The target is a cupin domain-containing protein from Cohnella.

Target sequence: MKTVIPDLLAYETVFRFEGGVIDLVEIEPLARYKPVIHHKTDEVYVLIKGEISYYIDGVRHDFEKGDVFKVPRGVPHGFINFKKESAAILSILFPRYDPEDVVESDAEDVRFREDLEKLTNRS

Starting antibody Fv, with heavy (HC) and light (LC) chains each numbered sequentially: VH: QVQLVQSGAEMKKPGSSVKVSCKASGGNSSSRNVDWVRQAPGQGLEWMGGIRGVLGTTKYAEKFQGRLTITADRATNTAYMELSSLRFEDTAIYYCARKPPDRFIINVLEYWGQGTLVTVSS VL: DIVMTQSPLSLPVTPGEPASISCRSNQSRLYVNGSNDLNWYLQRPGQSPQVLIYFARIRYPGVPDRFSGSGSGTDFTLKISRVEAEDVGVYYCMQYYLERYTFGPGTKVDIK

Folding the sequences together gives this model.
């Protein structure tokens, strides 16, 4: 596992294919990741453990084990794990996977920021 | 292994411009996440700006806004900075530095160029 | 605006002994991603900077285990468990926030 945020967020590439990868992403309670954009990469997620809240194009979606969802290229997306249990996601990146194809979203994500503020104020 | 090789030292007069190149070699990816950091003689490190992502979005430190331009040429894996209206205080070593290529943003300047001395004098 | 300070600014050391460098931010800007984006860099004489520590406490691959980072919020520490001659140089902390990097003033480590 490669650490992204100590004790909160890590991933491992488990499979490589032409144009893409499959990553196992482990997301601990209270882990959060500010919305980012991929300009040439689509993502499909399969939630294999726990629950997770995703913010896709400014809209919150709550997902549970077994859900499959996608984020098209050009769409801002971020997440928060509000639950007390870890979440795990298979993340499929294609058809032009490029690890440099990621930027922070310049668009204001009001729902993400509001939910983040509620989380940190309750702490 | 990525290596960053910068253009050579420059002697410039006040009011002129300088353009410094930073060519990435090694590895399979072109450099698109390049930051520029300068160091005046006997001074610390100062971040100037950077270029991000496959679209080449730029961000500049406020003190350089309006005189710093950062560009990249994907075909040659080369990033550039151009600083205009040079002053004596712009005498410094200019470094390019690069974040690791990663599907998640990790804000560490992993690779550094060798530095380019720019001397501004009459 | 983030302001970074370091203490001490100059640190004479004896080889084989421990050393400790403090870094302080005037603001803890960052639980957007759940951790502080705080890095430590070493610039040896005549060389480009090199990363030692990221996310306050993770050693960059290939960095000797005598270097360790700790801290959170506004207060951070770099420790060298036993200083070697090659550790001479200037140590910078750096904080990332909202696409901006802010370096501390540096701590010059030199042999006594």

All structures and binding outcomes here come from computation, not experiment.

The first candidate pairs HC D102N with LC R57S. HC D102 salt-bridges target K2, hydrogen-bonds to target Y11 and shares a backbone hydrogen bond with target P99. LC R57 salt-bridges target D7. Relative to the starting parent, the swaps make the predicted interaction much weaker. No reliable pose emerges. Each swap removes a charge from an ion pair, so either could be responsible.

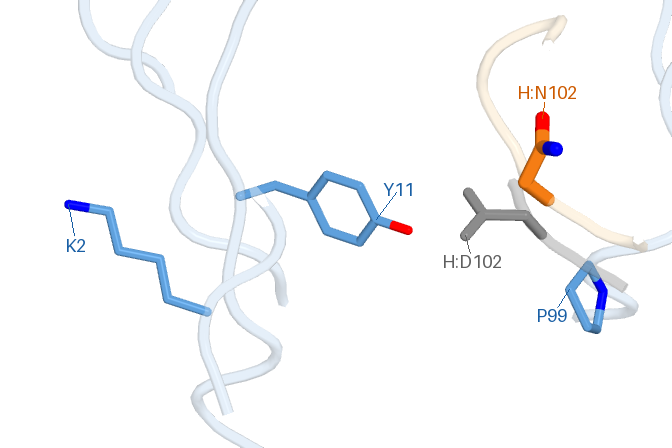
HC D102N near target K2, Y11 and P99, with the old side chain gray, the new one orange and target residues blue. Each close-up shows one of several predicted models, with close polar atoms joined by dashes; the discussion ignores those that don't recur across predictions.

Next come HC R98N and HC R103F, both in CDR-H3. HC R98 pairs with target E100, while HC R103 salt-bridges target D23 and E43, hydrogen-bonds to S91 and rests against Y11 and L93. With these swaps, the binder likely ranks far below the parent. Its placement is uncertain, but losing two positive charges that face acidic partners is a plausible cause.

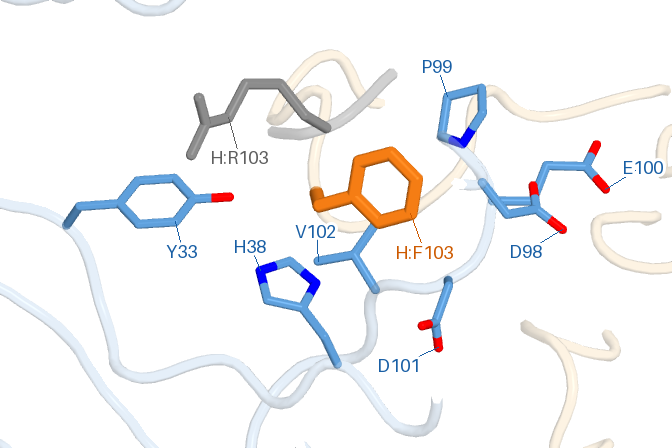
HC R103F overlaid on the parent's pose, near target Y33, H38 and E100.

HC D102N returns, now with LC Y31H, which replaces a tyrosine that has no steady target contact. What this pair does, basically, is sharply reduce predicted binding. There is no dependable pose. The shared swap casts suspicion on HC D102N: asparagine keeps aspartate's shape but lacks the charge that complements target K2.

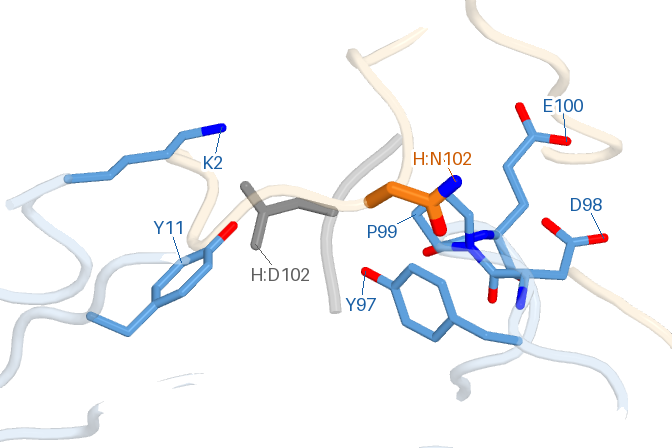
HC D102N overlaid on the parent's pose, near target K2, Y11 and P99.

Another candidate combines HC F104V and LC G34Q. The HC F104 ring nestles against target V4, L9, Y11 and Y33, while LC G34 only grazes target L8 and R32. The modelled interaction is far weaker than the parent's, and no clear pose forms. Valine is probably too short to fill the ring's hydrophobic site, and glutamine may crowd CDR-L1.

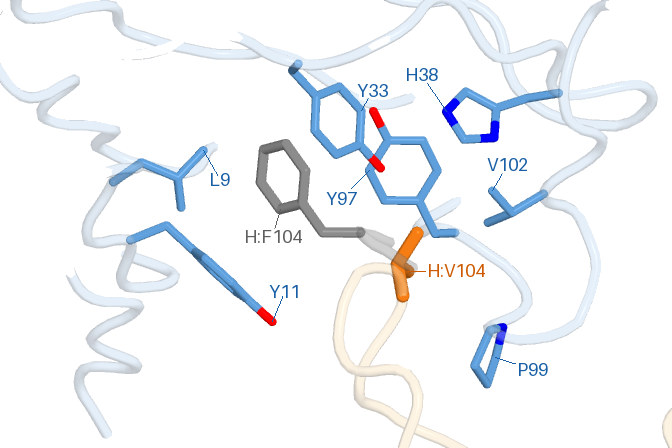
HC F104V among target L9, Y11 and Y33.

HC R52L and LC N33W replace an arginine that brushes target V103 and an asparagine lying against target I5 and Y33. With both, the binder likely falls well below the parent. The new contacts can't be assigned with confidence. Tryptophan may be too bulky for the asparagine's spot, though the lost HC charge could also matter.

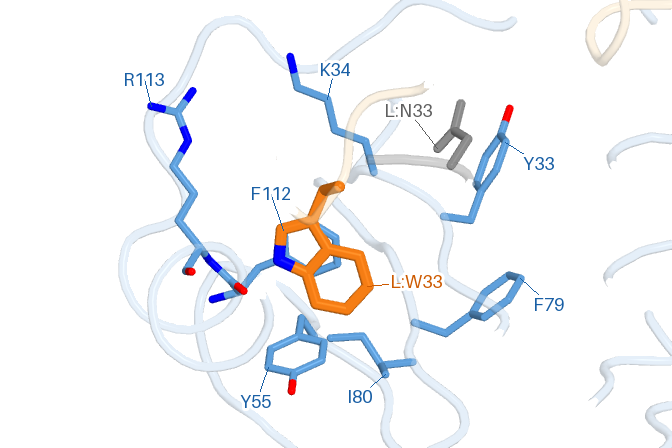
LC N33W overlaid on the parent's pose, near target Y33, K34 and F79.

Now take HC P101I with LC V32Y. The proline sits against target E100, and the valine against target K34. The computed effect is a large drop in binding, without a trustworthy pose. Proline restricts the backbone, so replacing it may loosen CDR-H3, and tyrosine may need more room than valine leaves.

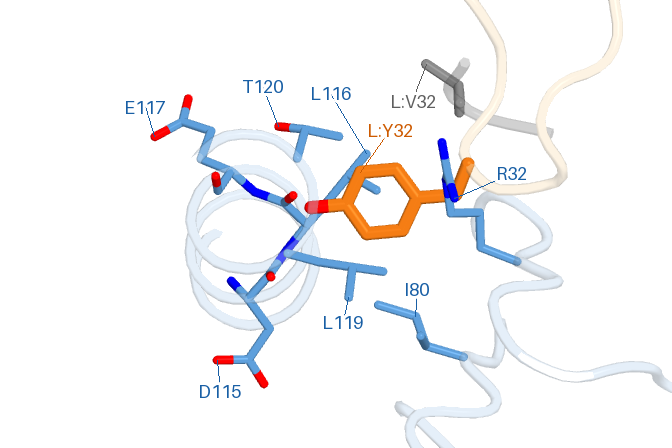
LC V32Y overlaid on the parent's pose, near target R32, L116 and T120.

The next swaps are LC S35N and LC E99K. LC S35 lightly touches target I5 and P6, and LC E99 sits near two like charges, target E104 and D106. Relative to the parent, the pair makes the predicted interaction stronger, and both swaps carry forward.

LC K99 salt-bridges target D106 and lies along target E104, hydrogen-bonding to its backbone. LC N35 skims target D7, L8 and R32. Elsewhere, HC I106 meets target I5, and the LC G34 backbone bonds to target R32. The gain could come from the new ion pair, a better-seated CDR-L1, or both.

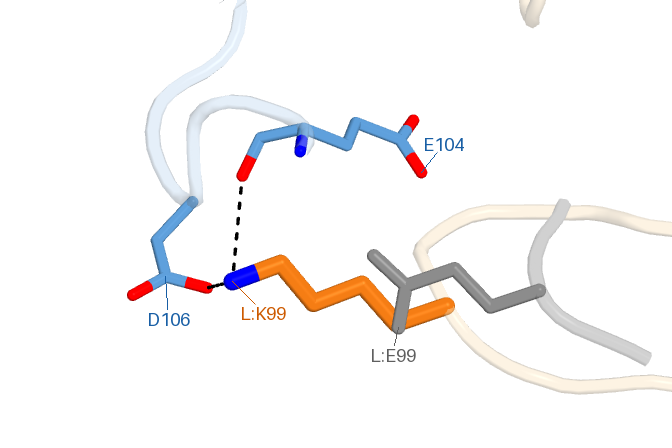
LC E99K beside target E104 and D106.

On this parent, HC R52K changes the arginine at the edge of target V103, and LC L30R replaces a leucine resting on target T120. With these, the binder likely ranks below the parent. HC K52 keeps its glancing contact, but LC R30 only brushes target L116 and T120. HC V54 picks up target D98, while the bond from LC G34 to target R32 disappears. A loosened CDR-L1 seems the likelier cause.

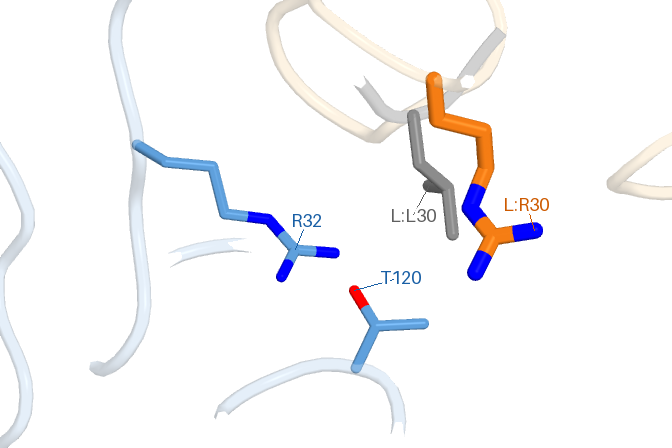
LC L30R near target R32 and T120.

HC R103W and LC F55W introduce two tryptophans. Here HC R103 engages target D23, E43, S91 and L93, and LC F55 leans on target I5. What they do, basically, is cut predicted binding severely. The pose is unresolved. Tryptophan cannot replace arginine's salt bridges, which probably leaves the two target acids without a partner.

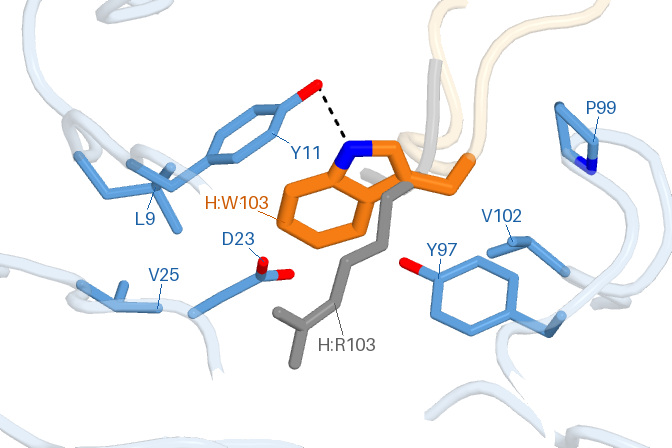
HC R103W near target Y11, D23 and Y97.

The following candidate carries HC E110D and LC G34S. HC E110 has no steady target contact, and LC G34 bonds to target R32 through its backbone. The swaps strengthen the modelled interaction, making this the new parent.

LC S34 hydrogen-bonds to the backbones of target D7 and R32 and fits against target A31 and R32. HC D110 still makes no steady contact. HC P101 and D102 gain contacts with target P99, and LC F55 with target P6, although HC R98 loses its bridge to target E100. Serine's small hydroxyl plausibly helps anchor CDR-L1, but an indirect effect of HC E110D is possible.

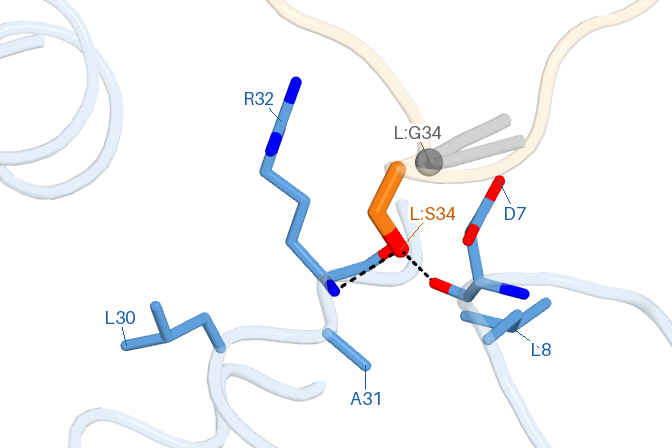
LC G34S near target D7, A31 and R32, with the parent overlaid on the candidate's pose.

LC S34W and LC R57Y then replace that serine and the arginine paired with target D7. With them, the binder likely ranks far below the parent. LC W34 touches target R32 but makes none of serine's hydrogen bonds, LC Y57 rests on target P6, and HC I105 loses target V36. Aromatic contact apparently doesn't repay the lost polar interactions.

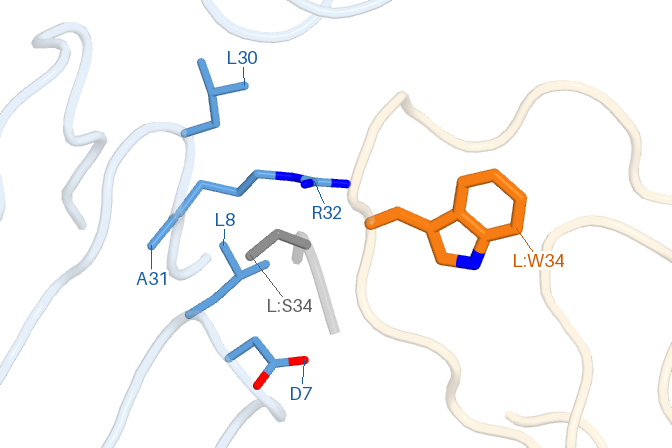
LC S34W near target D7, A31 and R32.

Next is HC R103K with LC Y31W. The arginine holds target D23, E43 and S91, flanked by target Y11, L93 and Y97, and LC Y31 now touches target E117. Predicted binding falls steeply, and no pose is reliable. Lysine keeps the charge but lacks the flat guanidinium group that can bond to several partners at once. That may be the problem, although the larger LC ring could contribute.

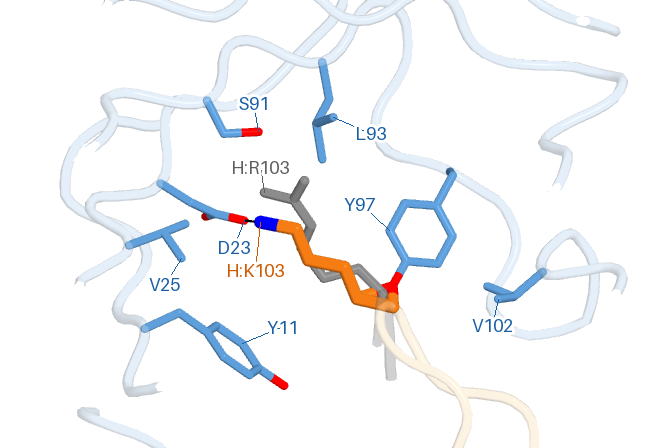
HC R103K among target D23, S91, L93 and Y97.

HC R103Y and HC I105L change the same arginine plus an isoleucine that contacts target V36, V102 and E104 and bonds through its backbone to target Y33. Relative to the parent, they make the predicted interaction much weaker. The binder's position is uncertain. Neutral tyrosine presumably can't satisfy the acids, and leucine's different branching may fit less well.

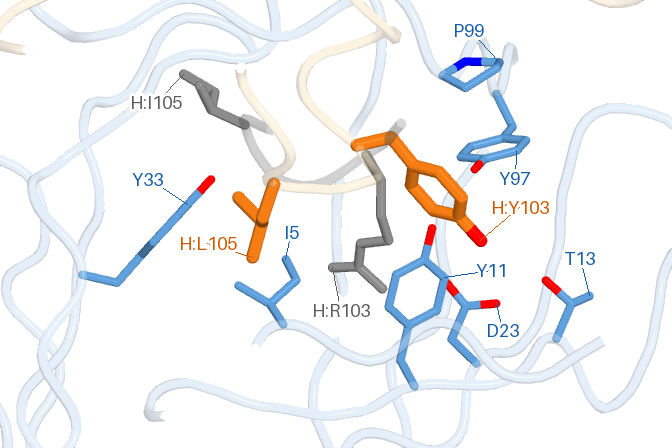
HC R103Y and I105L overlaid on the parent's pose, near target Y11, D23 and Y33.

Consider HC D102Y with LC Y96H. The aspartate hydrogen-bonds to target Y11 and, backbone to backbone, to target P99. LC Y96 both touches and hydrogen-bonds to target E104. This candidate likely ranks well below the parent as a binder. HC Y102 merely grazes target P99 and V102, LC H96 keeps only the hydrogen bond, and LC F55 loses target P6. With the asparagine results, this suggests HC 102 suits a short, acidic side chain.

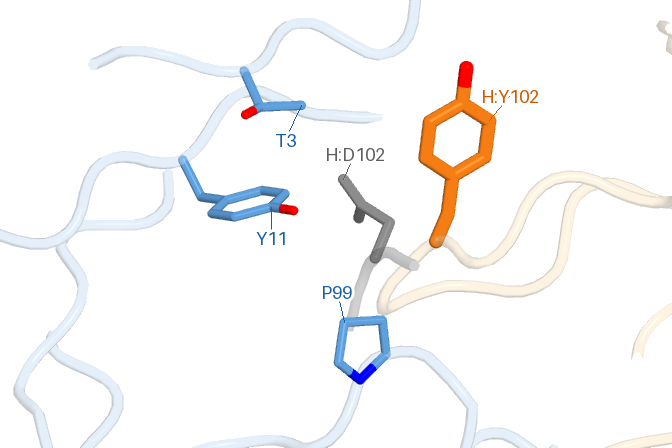
HC D102Y near target T3, Y11 and P99.

HC N28D alters a residue with no steady target contact, while LC S34G removes the serine side chain beside target D7, A31 and R32. What the pair does, basically, is reduce predicted binding. LC G34 hardly reaches target R32. LC V32 gains target K34, but CDR-H3 loses contacts with target P99 and Y11. Serine has now outperformed glycine alongside two different HC swaps, which supports a role for it without isolating one.

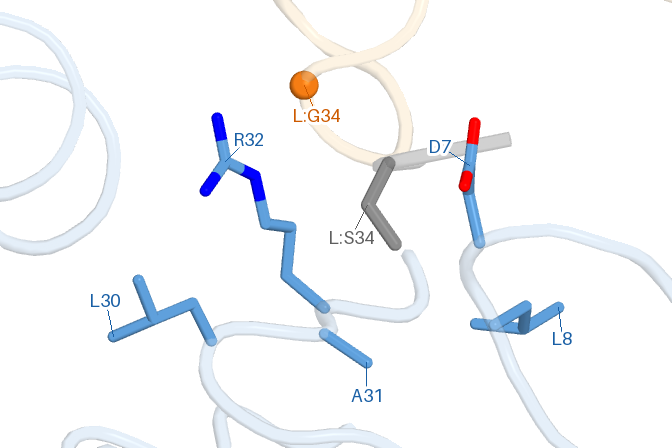
LC S34G near target D7, A31 and R32.

Another candidate joins HC P100L to LC K99E. HC P100 has no steady target contact, while LC K99 bridges to target D106 and bonds to the backbone of target E104. Relative to the parent, the swaps make the predicted interaction stronger, and both are kept.

HC L100 makes no steady contact either, and LC E99 lies against the like-charged target E104. HC I105 loses target V103, and LC R57 loses its bridge to target D7. These contacts don't explain the gain. Leucine may alter how CDR-H3 sits, and the lysine's salt bridge appears dispensable here.

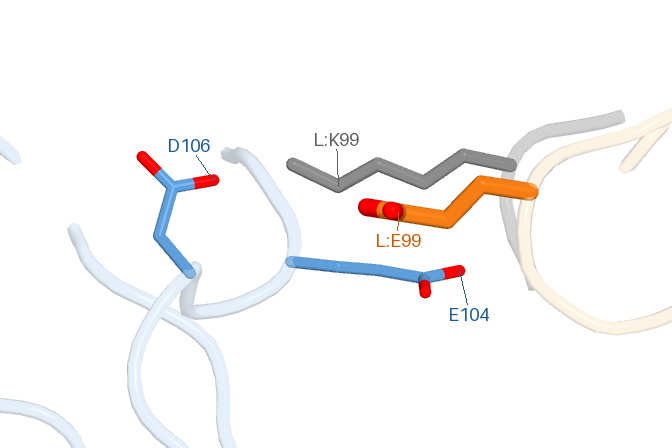
LC K99E beside target E104 and D106.

HC P101I and HC R103W replace the proline against target E100 and the arginine bridging target D23 and E43. With them, the binder likely ranks far below the parent. No convincing pose results. As before, lost loop rigidity and unpaired target acids are both reasonable suspects.

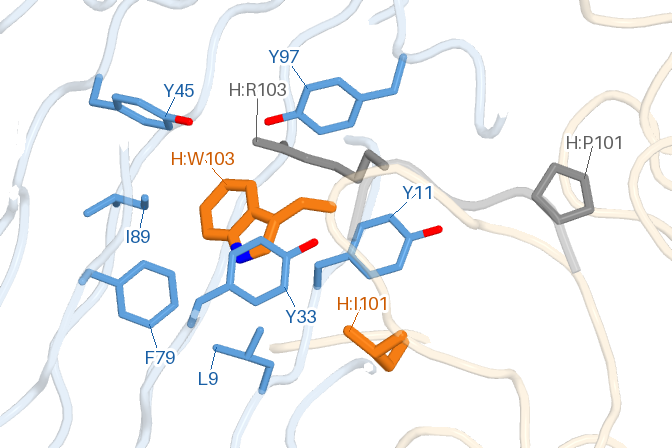
HC R103W and P101I near target L9, Y11, Y33 and Y45.

The best design overall is the candidate that added HC P100L and LC K99E: VH: QVQLVQSGAEMKKPGSSVKVSCKASGGNSSSRNVDWVRQAPGQGLEWMGGIRGVLGTTKYAEKFQGRLTITADRATNTAYMELSSLRFEDTAIYYCARKLPDRFIINVLDYWGQGTLVTVSS VL: DIVMTQSPLSLPVTPGEPASISCRSNQSRLYVNSNNDLNWYLQRPGQSPQVLIYFARIRYPGVPDRFSGSGSGTDFTLKISRVEAEDVGVYYCMQYYLERYTFGPGTKVDIK

It is predicted to bind far better than the start, with a confidently modelled interface. Its net swaps are HC P100L, HC E110D, LC G34S and LC S35N, since LC 99 is back to glutamate.

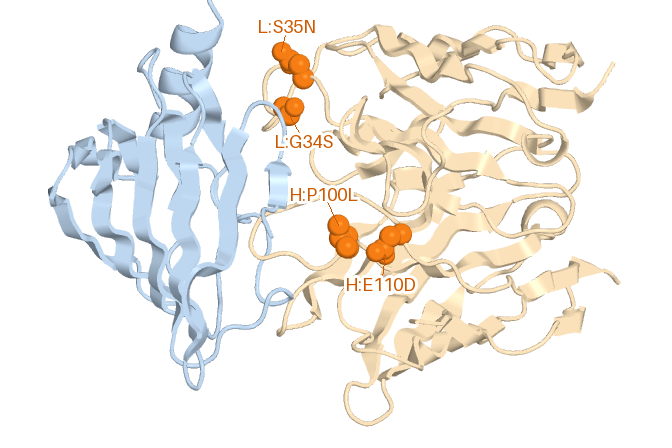
The final complex, with the target pale blue, the binder pale orange and side chains that differ from the start as orange spheres.

For this target, the predictions favor keeping the CDR-H3 core. That means proline at HC 101 against target E100, aspartate at HC 102 for target Y11 and P99, and arginine at HC 103 for target D23, E43 and S91. Beside them, an aromatic HC F104 covers target I5, L9, Y11 and Y33, and an aliphatic HC I105 meets target V36 and V102. Around that core, basic HC R32 pairs with target D98 and E100, HC K59 pairs with target D106, and LC Y96 hydrogen-bonds to target E104.

On the LC, the predictions favor hydrophobic contact from LC L30 to target T120 and from LC F55 to target I5 and P6, plus small polar residues at LC 34 and 35. Serine looks best at LC 34, although in the final model it is the LC V32 backbone that bonds to target R32. Charge at LC 99 seems negotiable.

Swaps always came in pairs, so individual preferences remain inferences. Still, the predictions argue against replacing HC R103 (even with lysine), neutralizing HC D102, shrinking HC F104 or putting bulkier aromatics at LC 31 to 34.